Reading a nanobody interface on dTDP-4-dehydrorhamnose 3,5-epimerase

The starting design is a nanobody that rests all three of its CDR loops, and part of its framework, against strands and loops of the target, dTDP-4-dehydrorhamnose 3,5-epimerase. Every structure and binding outcome here is computed rather than measured.

Target sequence: MTDKFRKIPTDLDGVTLIEPVVLSDGRGFFFESYNKREFEKIGIYTEYVQDNHSASEKGVIRGLHFQKKHPQEKLVRVVRGSIFDVVVDLRSNSPGFGRSAGVTLSAAGATIHIPAGFAHGFLALEENTHVLYKTSEFYYPEHDAGILWNDPQLKIHWPLEEYGIQKPIVSEKDRQLPRLSEIEPPFTFGGNQP

Starting binder sequence: EVQLVESGGGVVQPGGSLRLSCAASGFDFILNIMYWYRQAAGIERELIASIDVFGDTNYVKSVKGRFTISRDNSENTMYLQMNSLRAEDTGLYYCATNPQRYKLNLDSLHWGQGTLVTVSS

Predicted complex (target, then binder):
């Protein structure tokens, strides 16, 4: 039996990409974007309880978000367009605490698997960009939180100029998020695994 | 090996037309968004057009209405039809793509060698 997914590590502990086998011909493409049995073969046993769908214009930044209580593990994929996806390790005592990683994702491409304990956001690189993601915990608005998308300590290079984006479009809420240095670390590595 | 080979550049008078081609190999062309960039002397490369896997196109303001990006998935080839050319369109034109389903901590695309377009009287 041919494996349907390949797990690819990133520079951040626990954050991986999941590359599907995509079948294509002149009509288009087909792939399994999620398959519980196949994901279990690559070590992902998580029960995902909620799917979220966003549509964003080119140049929109969403994030960097996390849920303080009931933290969310996420599977994030692009269903139309492309994004520059960013994760930040928020687990105190982690070797990666405060480090960020970015990855470009597109339709029919890899899914990013993000453990609980990370902030997440993205830049939409194309018009009509659609992102679908699964979460391991329901949304609790009283626990919704985040850190500032352009916090200089995070050293995130958003590829704005590379994609012809003069100024990102960021919600008022996301523009007002604190810098990492202004919050208590919300998670702990290895003590109480989220 | 990922390869992107541009062709079709040349010298043309203002108001003229050129058609650029980008022959692609070494990746699943039908699954990738394709881009055209240009680089004028003394300026960083700039994105000018893109075409996604569904055939949807996007253009920067300076070329919209004059340039048309297209793709032929059966020939693994992307095109840029350039009409009503202006002196400011002079530059080196690159095709580009992200050929992997992922790029870790990278802000770069894979690039061709470029094809030179010169618009002069």
């Amino acid at each position: 039996m041919t494996d349907k997914f390949r797990k690819i590590p990133t520079d951040l502990d626990g954050v991986t990409l999941i590359e599907p086998v995509v079948l294509s011909d002149g009509r288009g493409f087909f792939f399994e974007s999620y398959n519980k049995r196949e994901f279990e073969k690559i070590g992902i046993y998580t029960e995902y309880v909620q799917d979220n769908h966003s549509a964003s214009e080119k140049g929109v930044i969403r994030g960097l978000h996390f849920q303080k209580k009931h933290p969310q593990e996420k599977l994030v994929r692009v269903v139309r367009g492309s994004i520059f996806d960013v994760v930040v390790d928020l687990r105190s005592n982690s070797p990666g605490f405060g480090r960020s990683a970015g990855v470009t994702l597109s339709a029919a491409g890899a899914t990013i698997h993000i453990p609980a304990g990370f902030a997440h956001g993205f830049l939409a690189l194309e018009e009509n960009t659609h992102v679908l993601y699964k979460t391991s915990e329901f949304y609790y608005p009283e626990h919704d939180a985040g850190i500032l998308w352009n916090d200089p300590q995070l050293k995130i290079h958003w590829p704005l100029e590379e994609y012809g984006i003069q100024k990102p479009i960021v919600s008022e809420k996301d523009r007002q998020l604190p810098r990492l240095s202004e919050i208590e670390p919300p998670f702990t590595f290895g003590g109480n695994q989220p | 090996e990922v390869q992107l080979v541009e062709s079709g550049g040349g010298v043309v008078q203002p108001g003229g037309s050129l058609r650029l081609s980008c022959a692609a190999s070494g990746f699943d062309f039908i699954l990738n968004i394709m881009y055209w960039y240009r680089q004028a002397a003394g300026i960083e490369r700039e994105l000018i057009a893109s075409i996604d896997v569904f055939g949807d196109t996007n253009y920067v303001k300076s070329v919209k209405g004059r340039f048309t990006i297209s793709r032929d998935n059966s020939e693994n080839t992307m095109y840029l039809q350039m009409n009503s050319l202006r002196a400011e369109d002079t530059g080196l034109y690159y095709c580009a793509t992200n050929p992997q389903r992922y790029k870790l901590n990278l802000d770069s695309l894979h690039w061709g060698q470029g094809t030179l377009v010169t618009v002069s009287s």

Numbering is sequential along each chain, not an antibody scheme. The binder's Leu31, Val53 and Phe54 gather around target Phe29, and its Tyr35 hydrogen-bonds to target Glu126. In CDR3, Tyr102 lies against target Ile8 and Leu17, while Asn105 bonds to the backbone of target Gly102. Each trial mutates the current lead, which at first is this design.

Is I33H+Y102N harmful or helpful to the complex? Harmful, by prediction, so the starting design stays. In the binder, Ile33 of CDR1 rests on target Glu126 and Tyr102 covers hydrophobic strand residues. With histidine and asparagine in their places, no reliable pose emerges. Lost nonpolar packing is a plausible cause, but either mutation could be responsible.

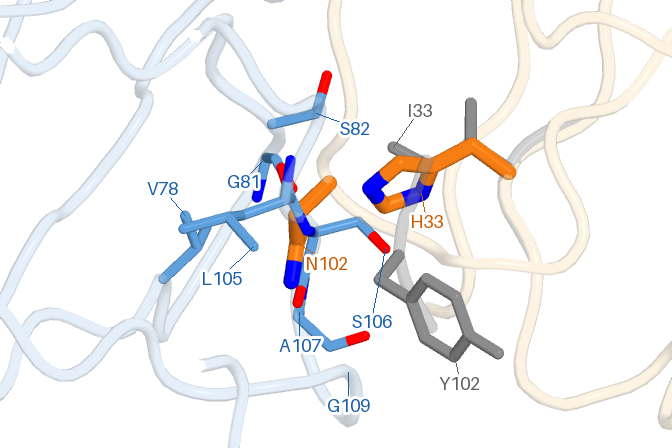
Y102N+I33H laid onto the earlier pose, with old side chains gray, new ones orange and target residues, including Gly81, Ser82 and Leu105, blue. Only one of the repeated predictions is pictured each time, with dashes for its possible hydrogen bonds; only those that persist from model to model count as bonds in the text.

Does Y102R alone make a better binder than the current lead? No, it is predicted to be poorer and is dropped. The binder cannot be placed with confidence once arginine replaces the ring lying on target Ile8 and Leu17. That greasy patch probably suits an aromatic ring better than a flexible, charged chain.

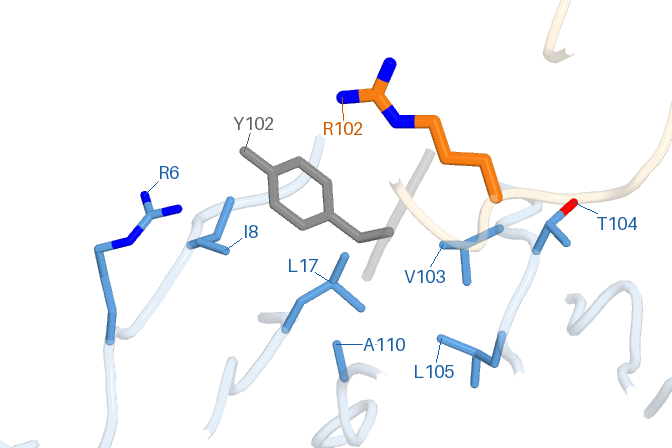
Y102R laid onto the earlier pose, near target Ile8, Leu17 and Val103.

If you tried D52Y, what would you anticipate? The prediction is a decline, and the lead stands. The binder's Asp52, in CDR2, only grazes target Arg80, yet tyrosine here leaves the pose uncertain. There may be too little room for a ring, though the contacts do not settle this.

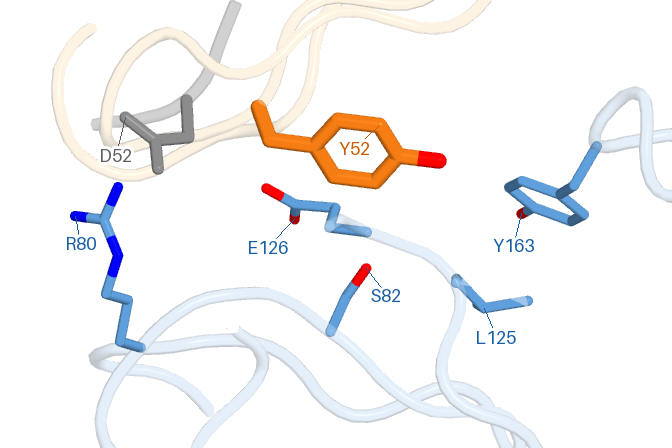
D52Y beside target Arg80, Glu126 and Tyr163.

Does D28K hurt or help? It helps in the prediction and is carried forward. The binder's Asp28, in CDR1, has no lasting contact with the target, whereas lysine hydrogen-bonds to the backbone of target Val22. Lysine is longer and can donate to a backbone carbonyl, which may explain the gain even as binder Leu104 leaves target Leu17.

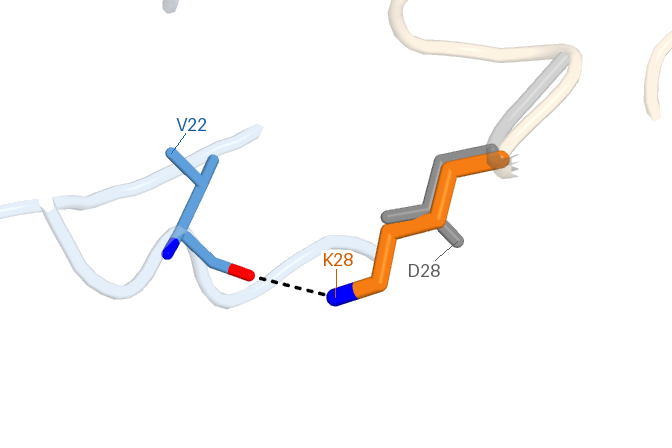
D28K beside target Val22.

Is the I30R version better than the current lead? No, they are modelled as on par, so Ile30 stays. This CDR1 residue skims target Ser24 and Asp25, and arginine merely extends the light touch to Gly28. Elsewhere, binder Asn105 gains bonds to target Gly102 while other contacts lapse, including binder Lys28's bond to target Val22. These changes may cancel.

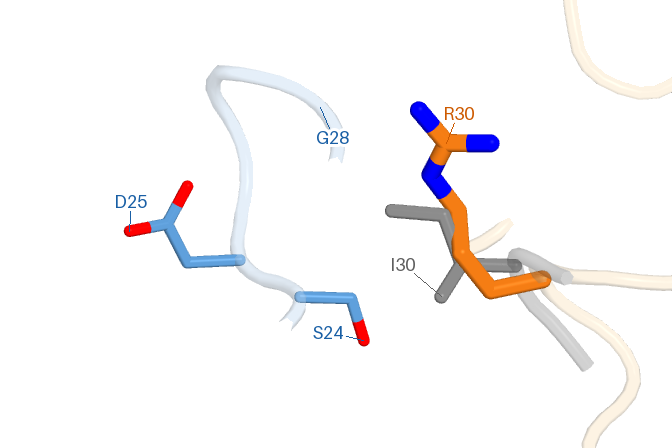
I30R beside target Ser24, Asp25 and Gly28.

What would you expect from Y35L? Predicted binding declines, and tyrosine is retained. The binder's Tyr35 offers its hydroxyl to target Glu126 and its ring to target Tyr163, while leucine holds neither contact. Binder Asp52 also ends up near Glu126, so that target carboxylate seems to trade a hydrogen-bond partner for a repelling charge.

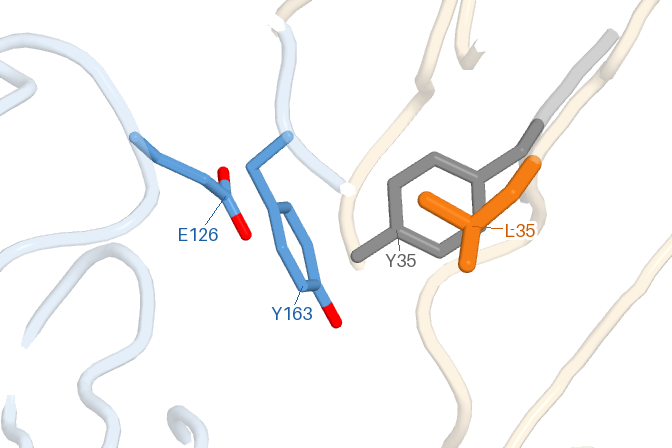
Y35L beside target Glu126 and Tyr163.

Is I30S+V53I harmful or helpful? Very helpful, as computed, and both mutations join D28K in the lead. Binder Ser30 only brushes target Ser24. In CDR2, Val53 makes glancing contact with target Phe29 and Ala107, but isoleucine, one carbon larger, settles against both. Binder Gln100 also gains a hydrogen bond to target Ser106, although Lys28 loses its backbone bond. Better hydrophobic filling is an appealing explanation, but neither mutation is tested alone.

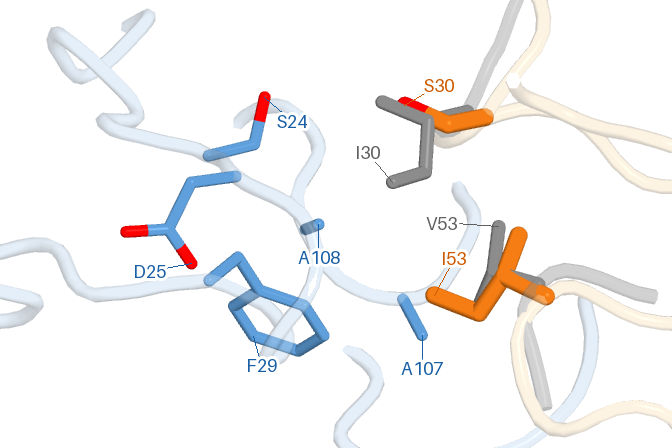
V53I+I30S beside target Ser24, Phe29 and Ala107.

Does F54P+L109F improve on the current lead? No, it is predicted to be far poorer and is set aside. The binder's Phe54 lies against target Phe29 and Arg80, and its Leu109, in CDR3, against target Tyr163. The variant has no dependable pose. Proline removes an aromatic surface and constrains the backbone, while phenylalanine adds bulk at 109, and either could upset the fit.

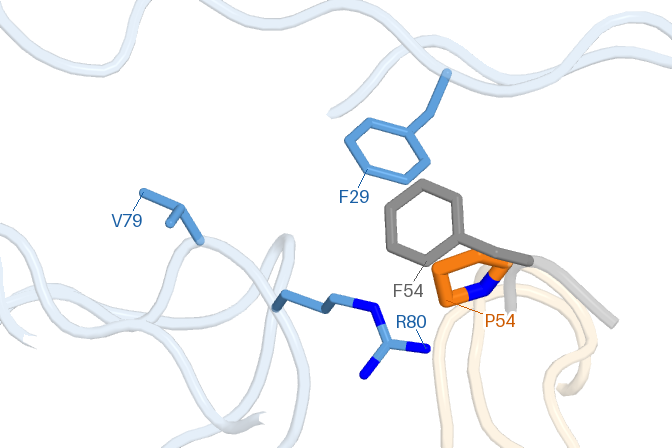
F54P beside target Phe29, Val79 and Arg80.

What outcome would you anticipate for L31K? A large predicted decline, so leucine stays. The binder's Leu31 nestles against target Val22 and Phe29, and with lysine no convincing arrangement is found. Pressing a charge into this nonpolar spot probably strips it of water without supplying a partner.

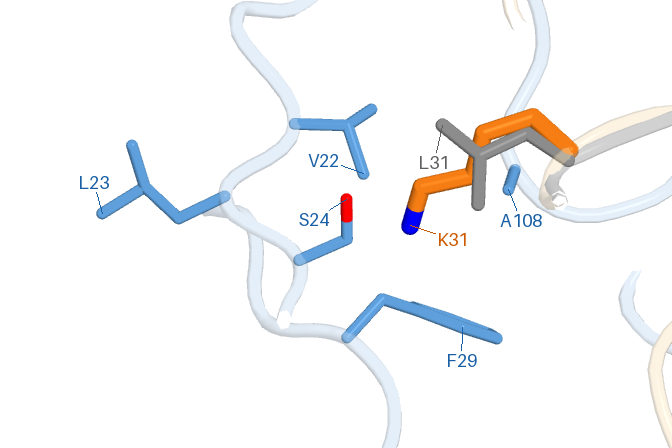
L31K laid onto the earlier pose, near target Val22 and Phe29.

Would L31Q+Y35L harm or help the complex? It is predicted to do great harm and is not kept. The pair replaces the binder's leucine on target Val22 and Phe29 with a polar amide, and removes the tyrosine serving target Glu126 and Tyr163. The pose becomes uncertain. Because Y35L hurts an earlier lead by itself, glutamine cannot take all the blame, though the result fits a preference for a nonpolar residue at 31.

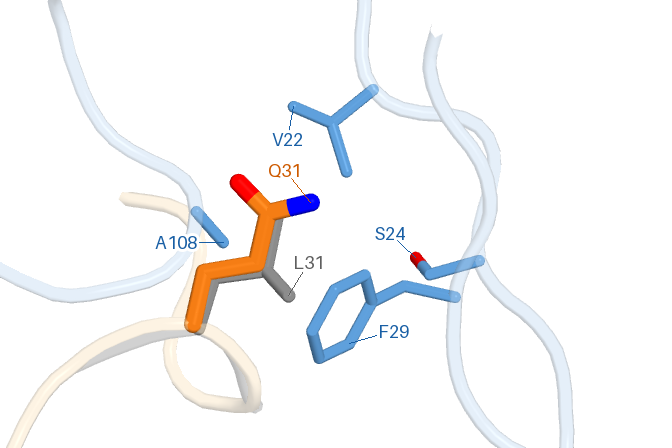
L31Q laid onto the earlier pose, near target Val22, Phe29 and Ala108.

Is L106K+L109Y a better binder than the current lead? No, it is modelled as much poorer, and the lead is unchanged. In CDR3, Leu106 has no steady partner, while lysine forms a salt bridge with target Asp11. Binder Tyr109 swaps leucine's packing on target Tyr163 for a hydrogen bond. However, the pose shifts, and binder Ile33 and Tyr35 lose hold of target Glu126. The new polar links apparently fail to repay that loss.

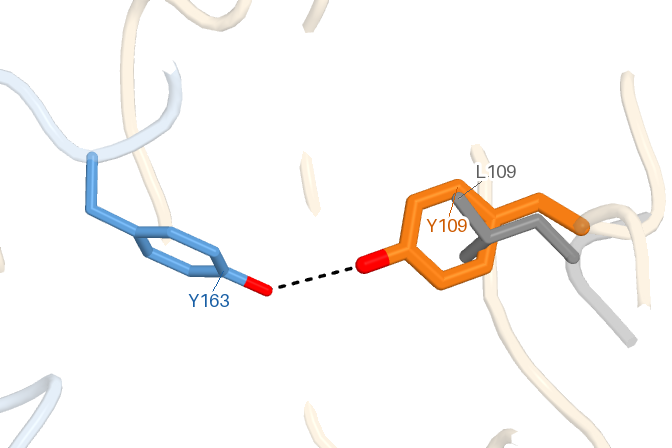
L109Y beside target Tyr163, with the old binder laid onto the new pose.

What would you expect from L109Y by itself? A steep fall in predicted binding, so Leu109 remains. Tyrosine again hydrogen-bonds to target Tyr163 in place of packing. Binder Ser50 and Asn58 gain bonds to target Glu126, but Ile33 and Tyr35 stop resting on it, and Gln100 loses target Ser106. This mutation is damaging without any partner, perhaps because the larger ring unsettles the packing around it.

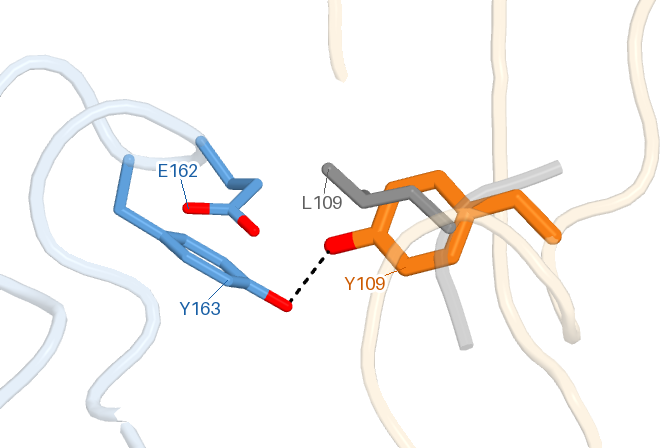
L109Y beside target Glu162 and Tyr163.

Is N98D+D107P harmful or helpful? Helpful, by prediction, and both CDR3 mutations enter the lead. Binder Asn98 rests on target Thr104, whereas aspartate only grazes it and Tyr163. Binder Asp107 bonds to and lies against target Tyr163, whereas proline just brushes Glu162. These thinner contacts do not explain the gain. Proline may stiffen the loop usefully, and binder Tyr102 now reaches target Leu105, but the two mutations' effects cannot be separated.

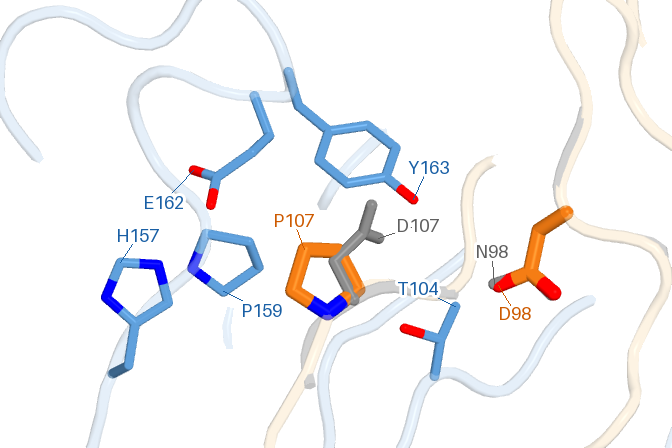
D107P+N98D beside target Thr104, Glu162 and Tyr163.

Does S30N+D98Y beat the current lead? No, it is computed to be far poorer and is discarded. Both binder positions go from light touches to definite contacts: Asn30 hydrogen-bonds to target Ser24, and Tyr98 bonds to and leans on target Tyr163. Meanwhile, binder Ile33, Gln100 and Tyr102 lose target Gly81, Ser106 and Val103, respectively. The bulky tyrosine may displace CDR3, although asparagine could contribute too.

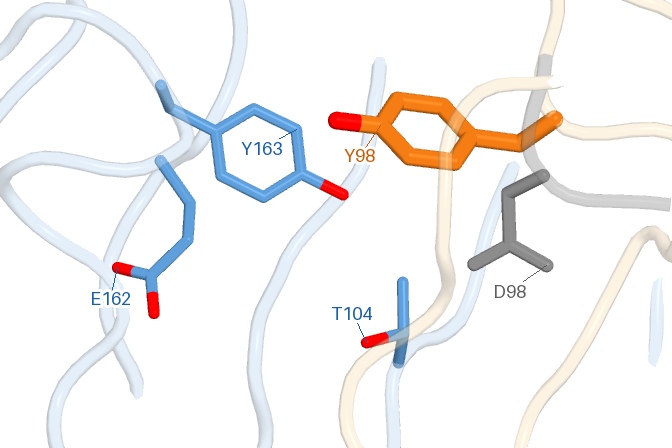
D98Y beside target Thr104, Glu162 and Tyr163.

If you tried N105S, what would happen? Predicted binding drops sharply, and asparagine stays. Binder Asn105 grips the backbone of target Gly102 with both its own backbone and its side chain. Serine keeps only the backbone link, probably being too short for the other. Binder Tyr102 also slips off target Val103 and Leu105, suggesting that the amide helps position the loop along this strand.

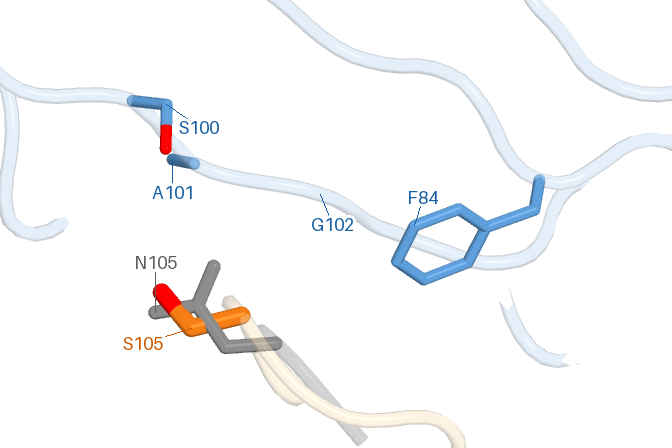
N105S beside target Phe84, Ala101 and Gly102.

The best design of the series carries D28K+I30S+V53I+N98D+D107P. It is predicted to bind far better than the start, with a confidently modelled interface.

Final binder sequence: EVQLVESGGGVVQPGGSLRLSCAASGFKFSLNIMYWYRQAAGIERELIASIDIFGDTNYVKSVKGRFTISRDNSENTMYLQMNSLRAEDTGLYYCATDPQRYKLNLPSLHWGQGTLVTVSS

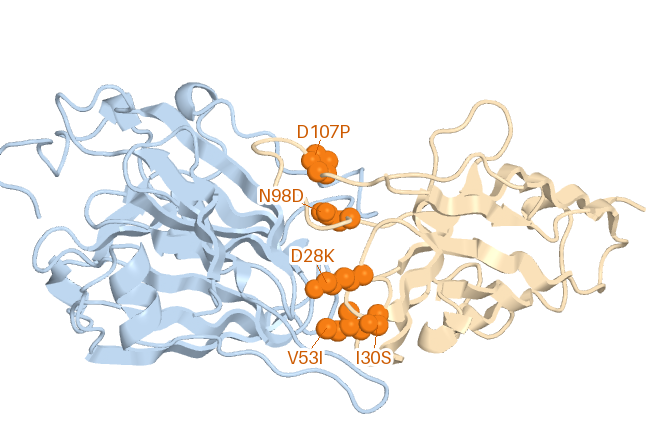
The whole final complex, with the target pale blue, the binder pale orange and side chains that differ from the start as orange spheres.

The predictions favor a binder that surrounds target Phe29 with nonpolar side chains: leucine at 31, isoleucine at 53 and phenylalanine at 54, with Asp56 pairing with target Arg80 nearby. They favor tyrosine at 35, to serve both target Glu126 and Tyr163, and leucine rather than an aromatic ring at 109. Along the target's strands, they favor an aromatic residue at binder position 102 and an asparagine at 105 that can reach the target backbone. Lysine at 28 helps, although its bond does not persist, and Asp98 and Pro107 help as a pair. Position 30 appears more tolerant.

The predictions disfavor positive charge at binder positions 31 and 102, a large ring at 52, and shorter side chains at 35 and 105. They also caution against adding hydrogen bonds or salt bridges at the expense of existing packing, especially around target Glu126.